How does a small helical protein grip a surface made mostly of serine, threonine, glutamine and asparagine? Such side chains are comfortable in water, so a binder must replace the hydrogen bonds it displaces while covering what nonpolar surface it can find. This is the problem posed by a site on the hypersensitive response-inducing protein from sordariomyceta. All structures and binding effects described here come from computer prediction, not laboratory measurement.

The target sequence is: MQFFATALLAASAVSAAAIKRDVVFSVSDFSAACIAHSTQCSYSFGVIQPGTMETTPVTCSAMVTANNDGTLPDVTDGTCENSSRTWTVTRGDAGLLFTVSQQVTPSSAQSGSYTIPSSDLTKSDAPNAAVESYTGPTAFDLQ

The 66-residue minibinder starts as: QLPLERYTSGEELLRALERYVAAGALPGADDPEFQASLDWLRRNVAKYNISEVRNIVRVFRERLAQ

Predicted starting complex, target first:
Amino acid sequence: MQFFATALLAASAVSAAAIKRDVVFSVSDFSAACIAHSTQCSYSFGVIQPGTMETTPVTCSAMVTANNDGTLPDVTDGTCENSSRTWTVTRGDAGLLFTVSQQVTPSSAQSGSYTIPSSDLTKSDAPNAAVESYTGPTAFDLQ
Amino acid sequence: QLPLERYTSGEELLRALERYVAAGALPGADDPEFQASLDWLRRNVAKYNISEVRNIVRVFRERLAQ
Repeated sequence: MQFFATALLAASAVSAAAIKRDVVFSVSDFSAACIAHSTQCSYSFGVIQPGTMETTPVTCSAMVTANNDGTLPDVTDGTCENSSRTWTVTRGDAGLLFTVSQQVTPSSAQSGSYTIPSSDLTKSDAPNAAVESYTGPTAFDLQ
Repeated sequence: QLPLERYTSGEELLRALERYVAAGALPGADDPEFQASLDWLRRNVAKYNISEVRNIVRVFRERLAQ
């Protein structure tokens, strides 16, 4: 029994290394949906930088015109409240590439990304509109 | 040396950083690229929360150590 407990202690180093090296930002309360009977879609989320003293998420949001087919549009100029952080959404073959960036010098930024898989994007069968919304986890890391 | 967690505003942290620079306590701080970065932070610090400024100053120190 003690022999197997010693082997389990070795696993703790793996978790610490993975968290520190790969995660740039942590996202919470993520929502993205096109609005029924509207030309607009809404993006909203909170973001923190892990491994810092940051405890209150920065709030980021946008209302953007939907694509002609009612899907979630690209975002090129996403901003955040009381923050230098910016964000983008870019549709690609695998889904939506979601990126948050923070300038740290005049010429450099720290950026993290997550690909929202197409399987987490759902079109509603609502009357009068088929509109796309995000139906996946509301929290995830940006790498 | 510079304890980033002690400060409660970005402006307070920036003032502390500038005191370290003036005292010669940050080797390499006379580099023109560092001075340009410090000027950039000075112009922007009022818009940023303390957590962002702590991260920026941490990056500044890492770059000086290279």

Every substitution is in the binder. Each mutant is made from, and compared with, the parent sequence, meaning the best design up to that point.

## Positions 5 and 56

Does E5→D with I56→G tend to improve or spoil predicted binding?

It tends to spoil it badly, leaving no reliable bound arrangement. In the parent, loop residue E5 rests against target M53, and I56 in helix 3 grazes target Q103 and V104. Aspartate shortens the first side chain, while glycine removes the second and may loosen the helix. Either could be responsible.

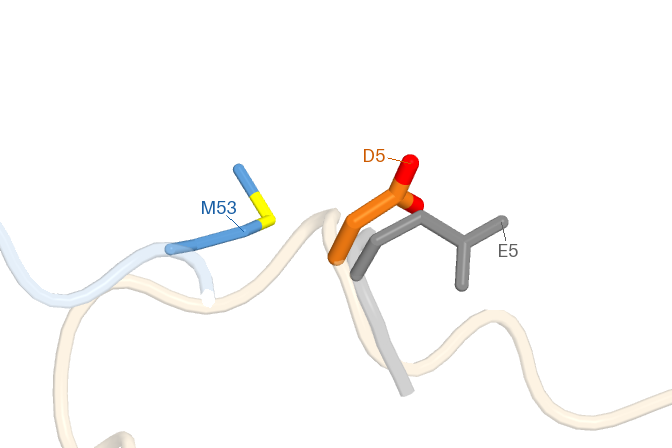
E5→D beside target M53, with the old side chain gray, the new one orange and the target blue. Dashes in these pictures mark polar contacts in a single prediction; only those that persist from model to model count as bonds in the text.

## Positions 40 and 48

Which better describes W40→Y with Y48→I: a stronger predicted binder than the parent, or a weaker one?

A much weaker one, which the model cannot place with confidence. W40 in helix 2 spreads across target Q103, V104, T105 and P106, and loop residue Y48 lies against target S84. Both replacements are smaller and probably cover less surface, though their effects cannot be separated.

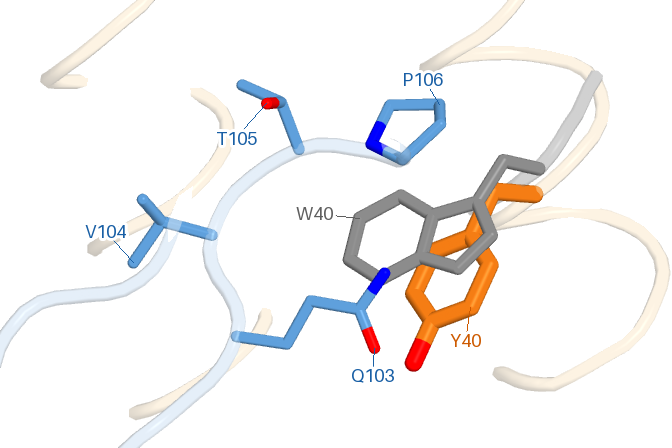
W40→Y laid onto the parent's pose, with target Q103 to P106.

## Positions 40 and 58

Does W40→F with R58→Y favour or disfavour binding in the model?

It strongly disfavours it, and again no dependable pose emerges. R58 in helix 3 only brushes target Q110, so suspicion falls on losing the broad double ring of W40. That fits the previous mutant, but neither changes W40 alone.

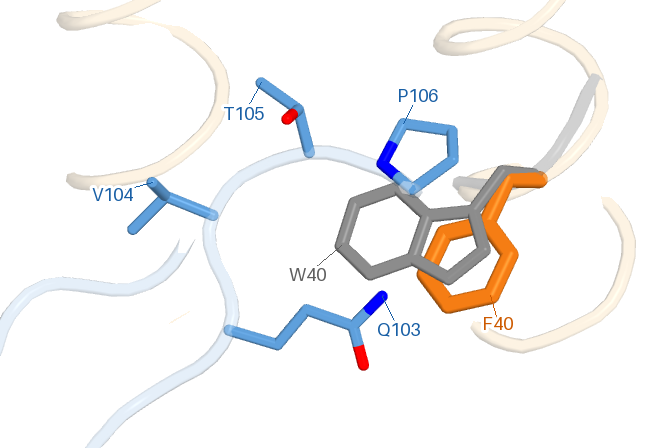
W40→F laid onto the parent's pose, with target Q103 to P106.

## Position 52

Is E52→M expected to improve or spoil binding?

It is expected to spoil it severely. E52 in helix 3 hydrogen-bonds to target S83 and S84, including the S84 backbone, and touches target Q102. Methionine cannot reproduce that network. The binder shifts, bringing M52 against target S31, A32 and S42, while E5 leaves target M53 and N55 loses its bond to target Q49. The carboxylate appears to hold the binder in register.

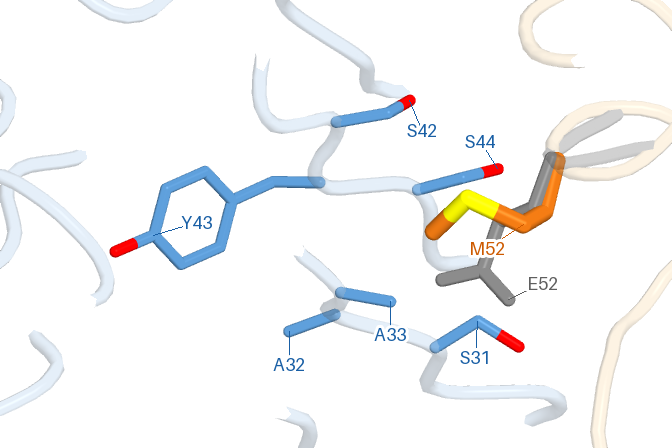
E52→M near target S31, A32 and S42, with the old binder laid onto the new pose.

## Position 59

Is V59→T a stronger or weaker predicted binder than the parent?

A weaker one. Both residues sit against target V104 from helix 3, and they have nearly the same shape. Threonine, however, swaps a methyl for a hydroxyl, which plausibly makes a poorer neighbour for a nonpolar valine.

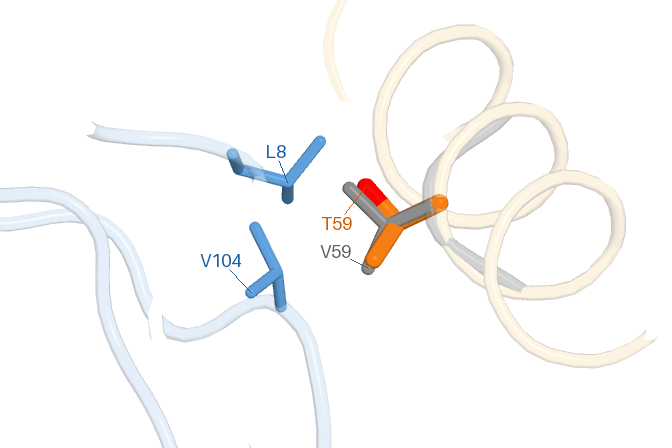
V59→T with target L8 and V104, the old binder laid onto the new pose.

## Positions 5 and 47

Does E5→M with K47→A favour or disfavour modelled binding?

It does neither. M5 meets target M53 as glutamate did, and A47 in helix 2 skims target N82 and S83 as lysine did. R54 loses its contact with target M53 at no evident net cost. Neither original charge seems essential, and the parent stays.

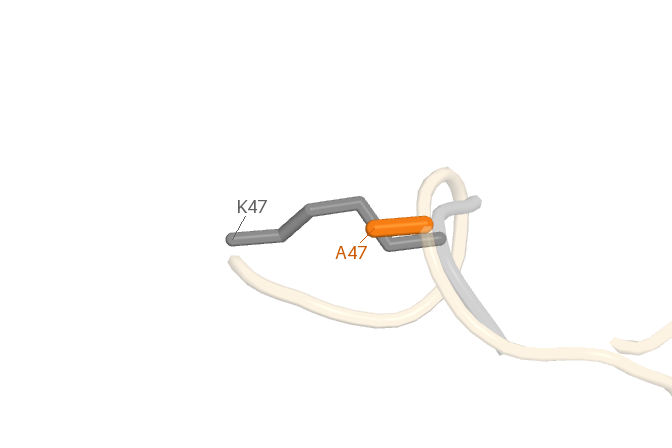
K47→A, with no target residue close enough to draw.

## Position 47

Does K47→R tend to improve or spoil predicted binding?

It seems to do neither. Arginine keeps the positive charge and the same marginal contact with target N82 and S83. Its extra hydrogen-bond donors find no partner on the target, so the interface looks much as before.

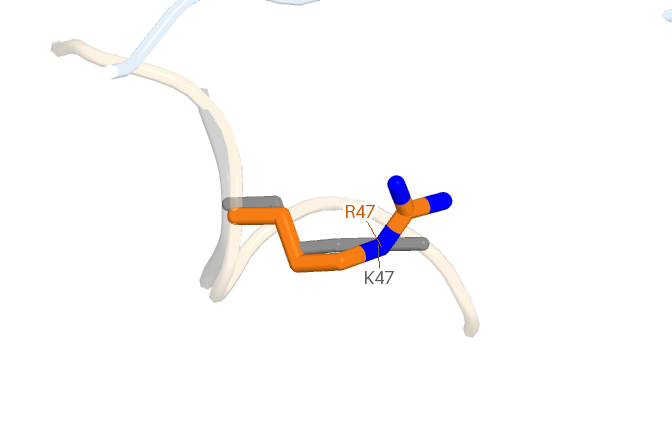
K47→R, with no target residue near enough to show.

## Positions 49 and 55

Is the N49→D and N55→Q mutant predicted to bind more strongly or more weakly?

Far more weakly. Loop residue N49 lightly touches target V58 and N82, whereas D49 puts a negative charge near target E54. In helix 3, N55 hydrogen-bonds to target Q49 and Q110; Q55 touches both but bonds only to Q110. Charge repulsion is a likely cause, though the lost bond may contribute.

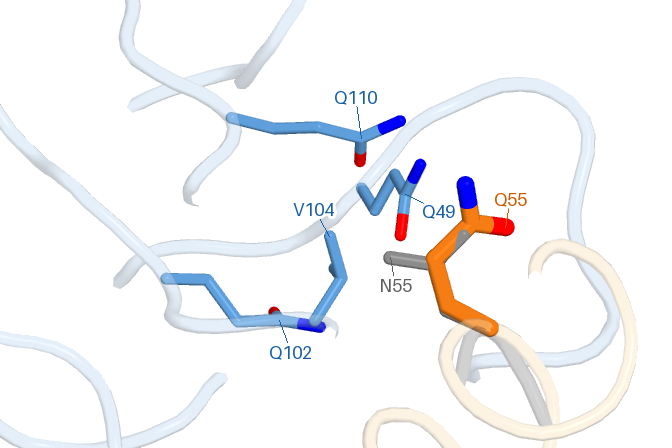
N55→Q with target Q49 and Q110, the old binder laid onto the new pose.

## Positions 55 and 56

Does N55→E with I56→T favour or disfavour computed binding?

It favours it, and both substitutions enter the parent sequence. E55 gives up the bond to target Q49 but keeps one to target Q110. Where isoleucine made only glancing contact, T56 nestles against target V104 and hydrogen-bonds to its backbone. R63 also gains a bond to target T105. A hydroxyl suits the exposed backbone of a strand, but the credit belongs to the pair.

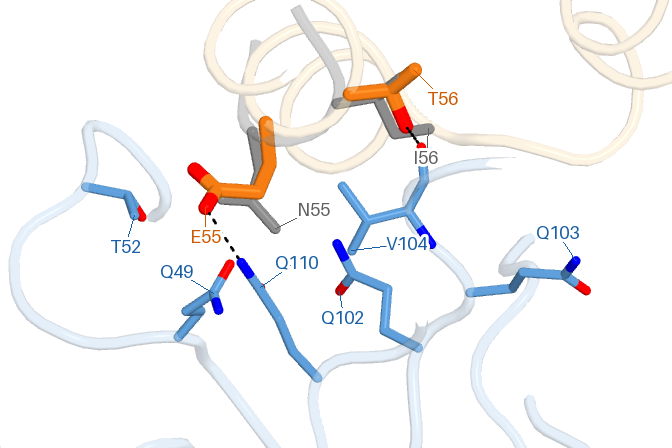
N55→E and I56→T, with target Q49, Q103, V104 and Q110.

## Position 60

Is F60→W expected to improve or spoil binding?

It is expected to spoil it. Either ring reaches target T105 from helix 3, but with tryptophan, S37 in helix 2 loses contact with target P106 and R63 loses its bond to T105. The larger ring may prop neighbouring parts of the interface apart.

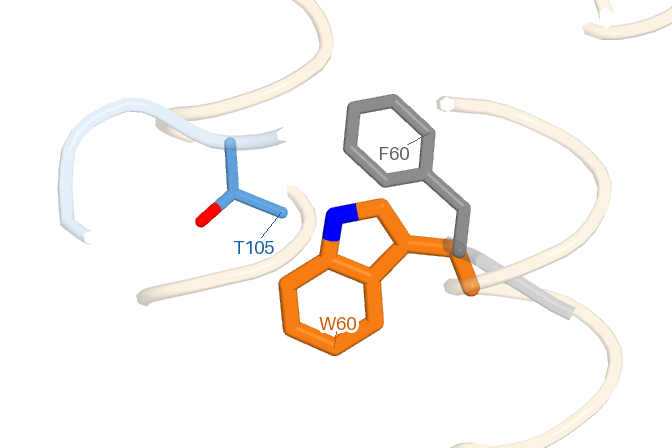
F60→W beside target T105, with the old binder laid onto the new pose.

## Positions 55 and 63

Which describes E55→H with R63→Q: a stronger predicted binder, or a weaker one?

Neither; it binds about equivalently in the model and is not kept. H55 trades the hydrogen bond to target Q110 for contact with target V104. At the end of helix 3, R63 bonds to target T105 and S108, while the shorter Q63 scarcely reaches T105. Either these bonds add little or the new contact compensates.

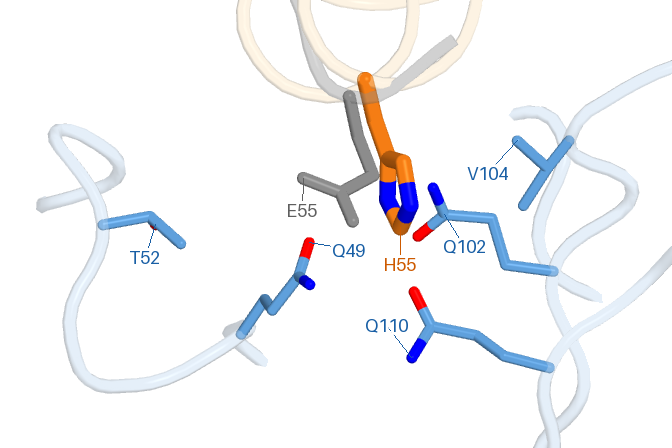
E55→H, with target Q49, V104 and Q110.

## Position 63

Does R63→Q alone favour or disfavour predicted binding?

It does neither, so R63 stays. The bonds to target T105 and S108 vanish again, this time with no histidine to compensate. They probably add little because water can replace them. Comparing the two mutants suggests that E55→H is also roughly neutral.

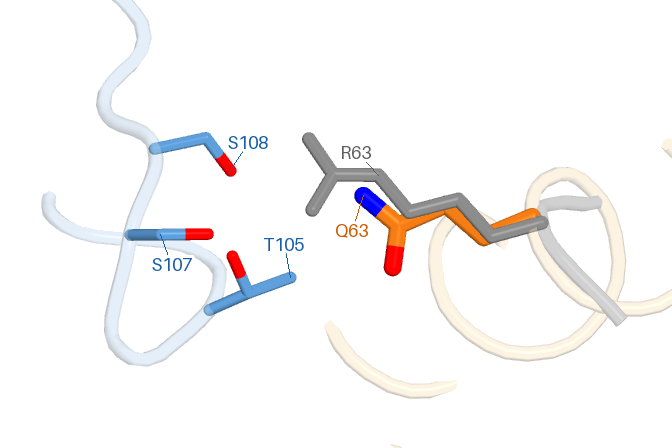
R63→Q, with target T105, S107 and S108.

## Position 52 again

Does E52→P tend to improve or spoil modelled binding?

It spoils it drastically, and no credible pose remains. In the current parent, E52 forms a salt bridge with target R85 as well as its bonds to target S83 and S84. Proline offers none of these and may distort the helix. Together with the methionine result, this points to a need for the carboxylate.

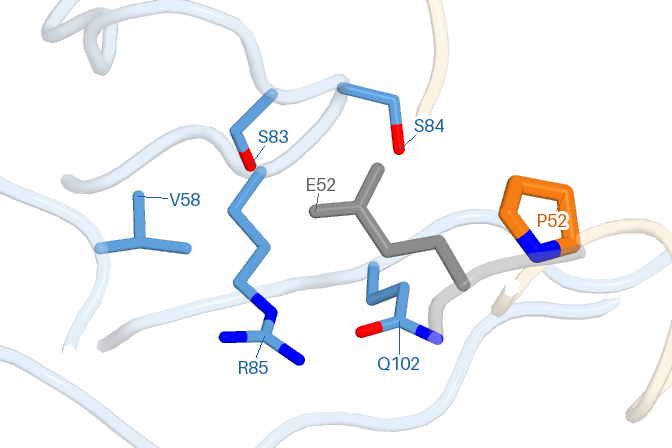
E52→P laid onto the parent's pose, with target S83, S84, R85 and Q102.

## Position 47 again

Is K47→M a stronger or weaker predicted binder than the parent?

Neither; it comes out about level and is not adopted. Lysine hovers at the edge of target N82, S83 and S84, while M47 makes a backbone-to-backbone hydrogen bond with S84. That bond does not use the side chain and brings no clear gain here.

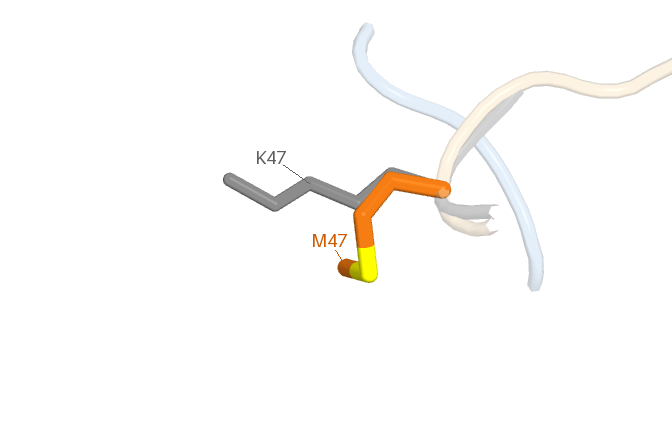
K47→M, with no target residue close enough to draw.

## Another residue at 47

Does K47→N favour or disfavour computed binding?

It favours it, and N47 joins the parent sequence. It replaces lysine's faint contacts with a backbone bond to target S84. Methionine does that too, so this bond alone cannot explain the gain. In addition, N49 now bonds to the backbone of target N82, and R63 leans on target T105 and bonds to target S107. Asparagine may help the end of helix 2 turn into the loop, seating the binder better.

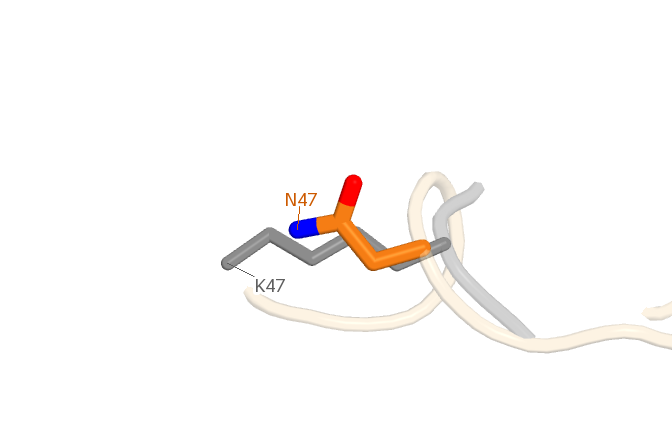
K47→N, with no target residue near enough to show.

## Positions 59 and 60

Is V59→I with F60→W expected to improve or spoil binding?

It is expected to spoil it badly. V59 touches target V104 and T105, but I59 keeps only V104. W60 still meets T105, and S37 again leaves target P106. N47 shifts its backbone bond from target S84 to S83, and N49 gains a backbone-to-backbone bond with target N82, but Y48 loses its bond to the backbone of target Q103. Two enlarged neighbours may crowd the interface, although isoleucine's share is uncertain.

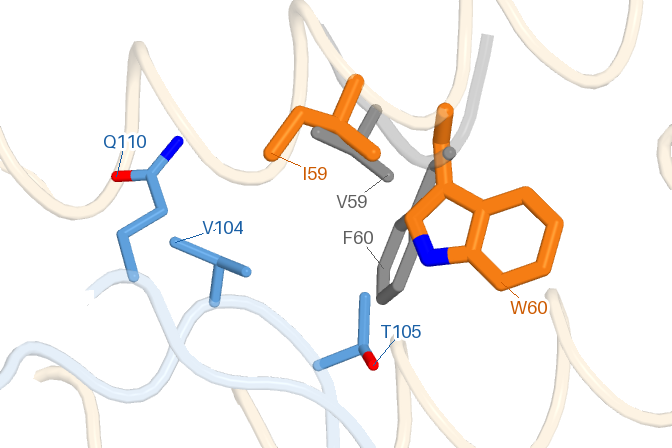
V59→I and F60→W, with target V104, T105 and Q110.

## Positions 54 and 60

Is R54→Q with F60→W predicted to be a stronger binder or a weaker one?

A far weaker one. Q54 in helix 3 keeps arginine's contact with target M53, and W60 stays against target T105. Yet S37 parts from target P106, and Y48 and N49 lose their bonds to the backbones of target Q103 and N82. The S37 contact disappears in every F60→W mutant, implicating tryptophan, though R54→Q may add to the damage.

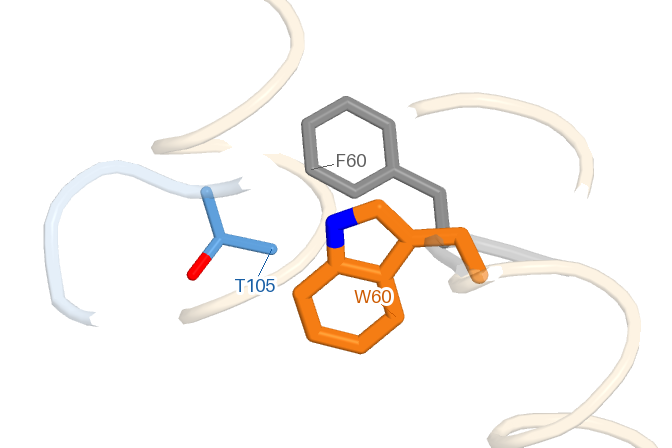
F60→W beside target T105.

## What does this target want from a binder?

The best design carries K47→N, N55→E and I56→T. It has a confidently modelled interface and is predicted to bind far better than the starting design.

Its sequence is: QLPLERYTSGEELLRALERYVAAGALPGADDPEFQASLDWLRRNVANYNISEVRETVRVFRERLAQ

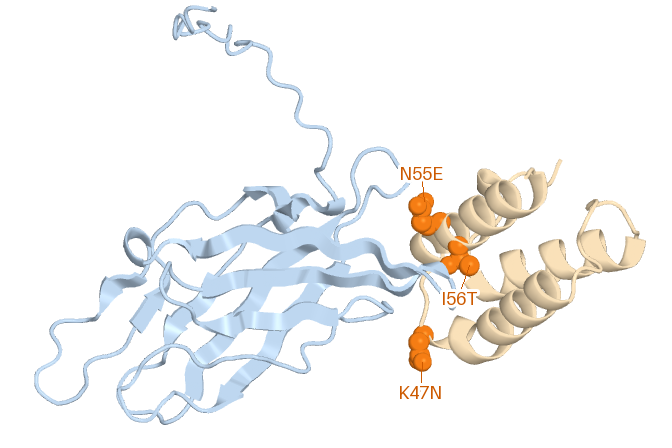
The final complex, with the target pale blue, the binder pale orange and side chains that differ from the start as orange spheres.

The predictions favour two anchors. One is glutamate at binder position 52, engaging target S83, S84 and R85. The other is a closely fitted cover over target Q103 to P106: tryptophan at 40, although it is only tested in pairs, with nonpolar valine at 59 and phenylalanine at 60.

Around these, they favour compact polar residues that meet the target's backbone: asparagine at 47 and 49, and threonine at 56, adopted together with glutamate at 55. Binder positions 55 and 63 tolerate some variation, so not every hydrogen bond matters equally.

They argue against removing the carboxylate at 52, putting a hydroxyl at 59 or enlarging the ring at 60. On the less certain evidence of paired substitutions, they also discourage smaller rings at 40, glycine at 56 and a negative charge at 49, near target E54.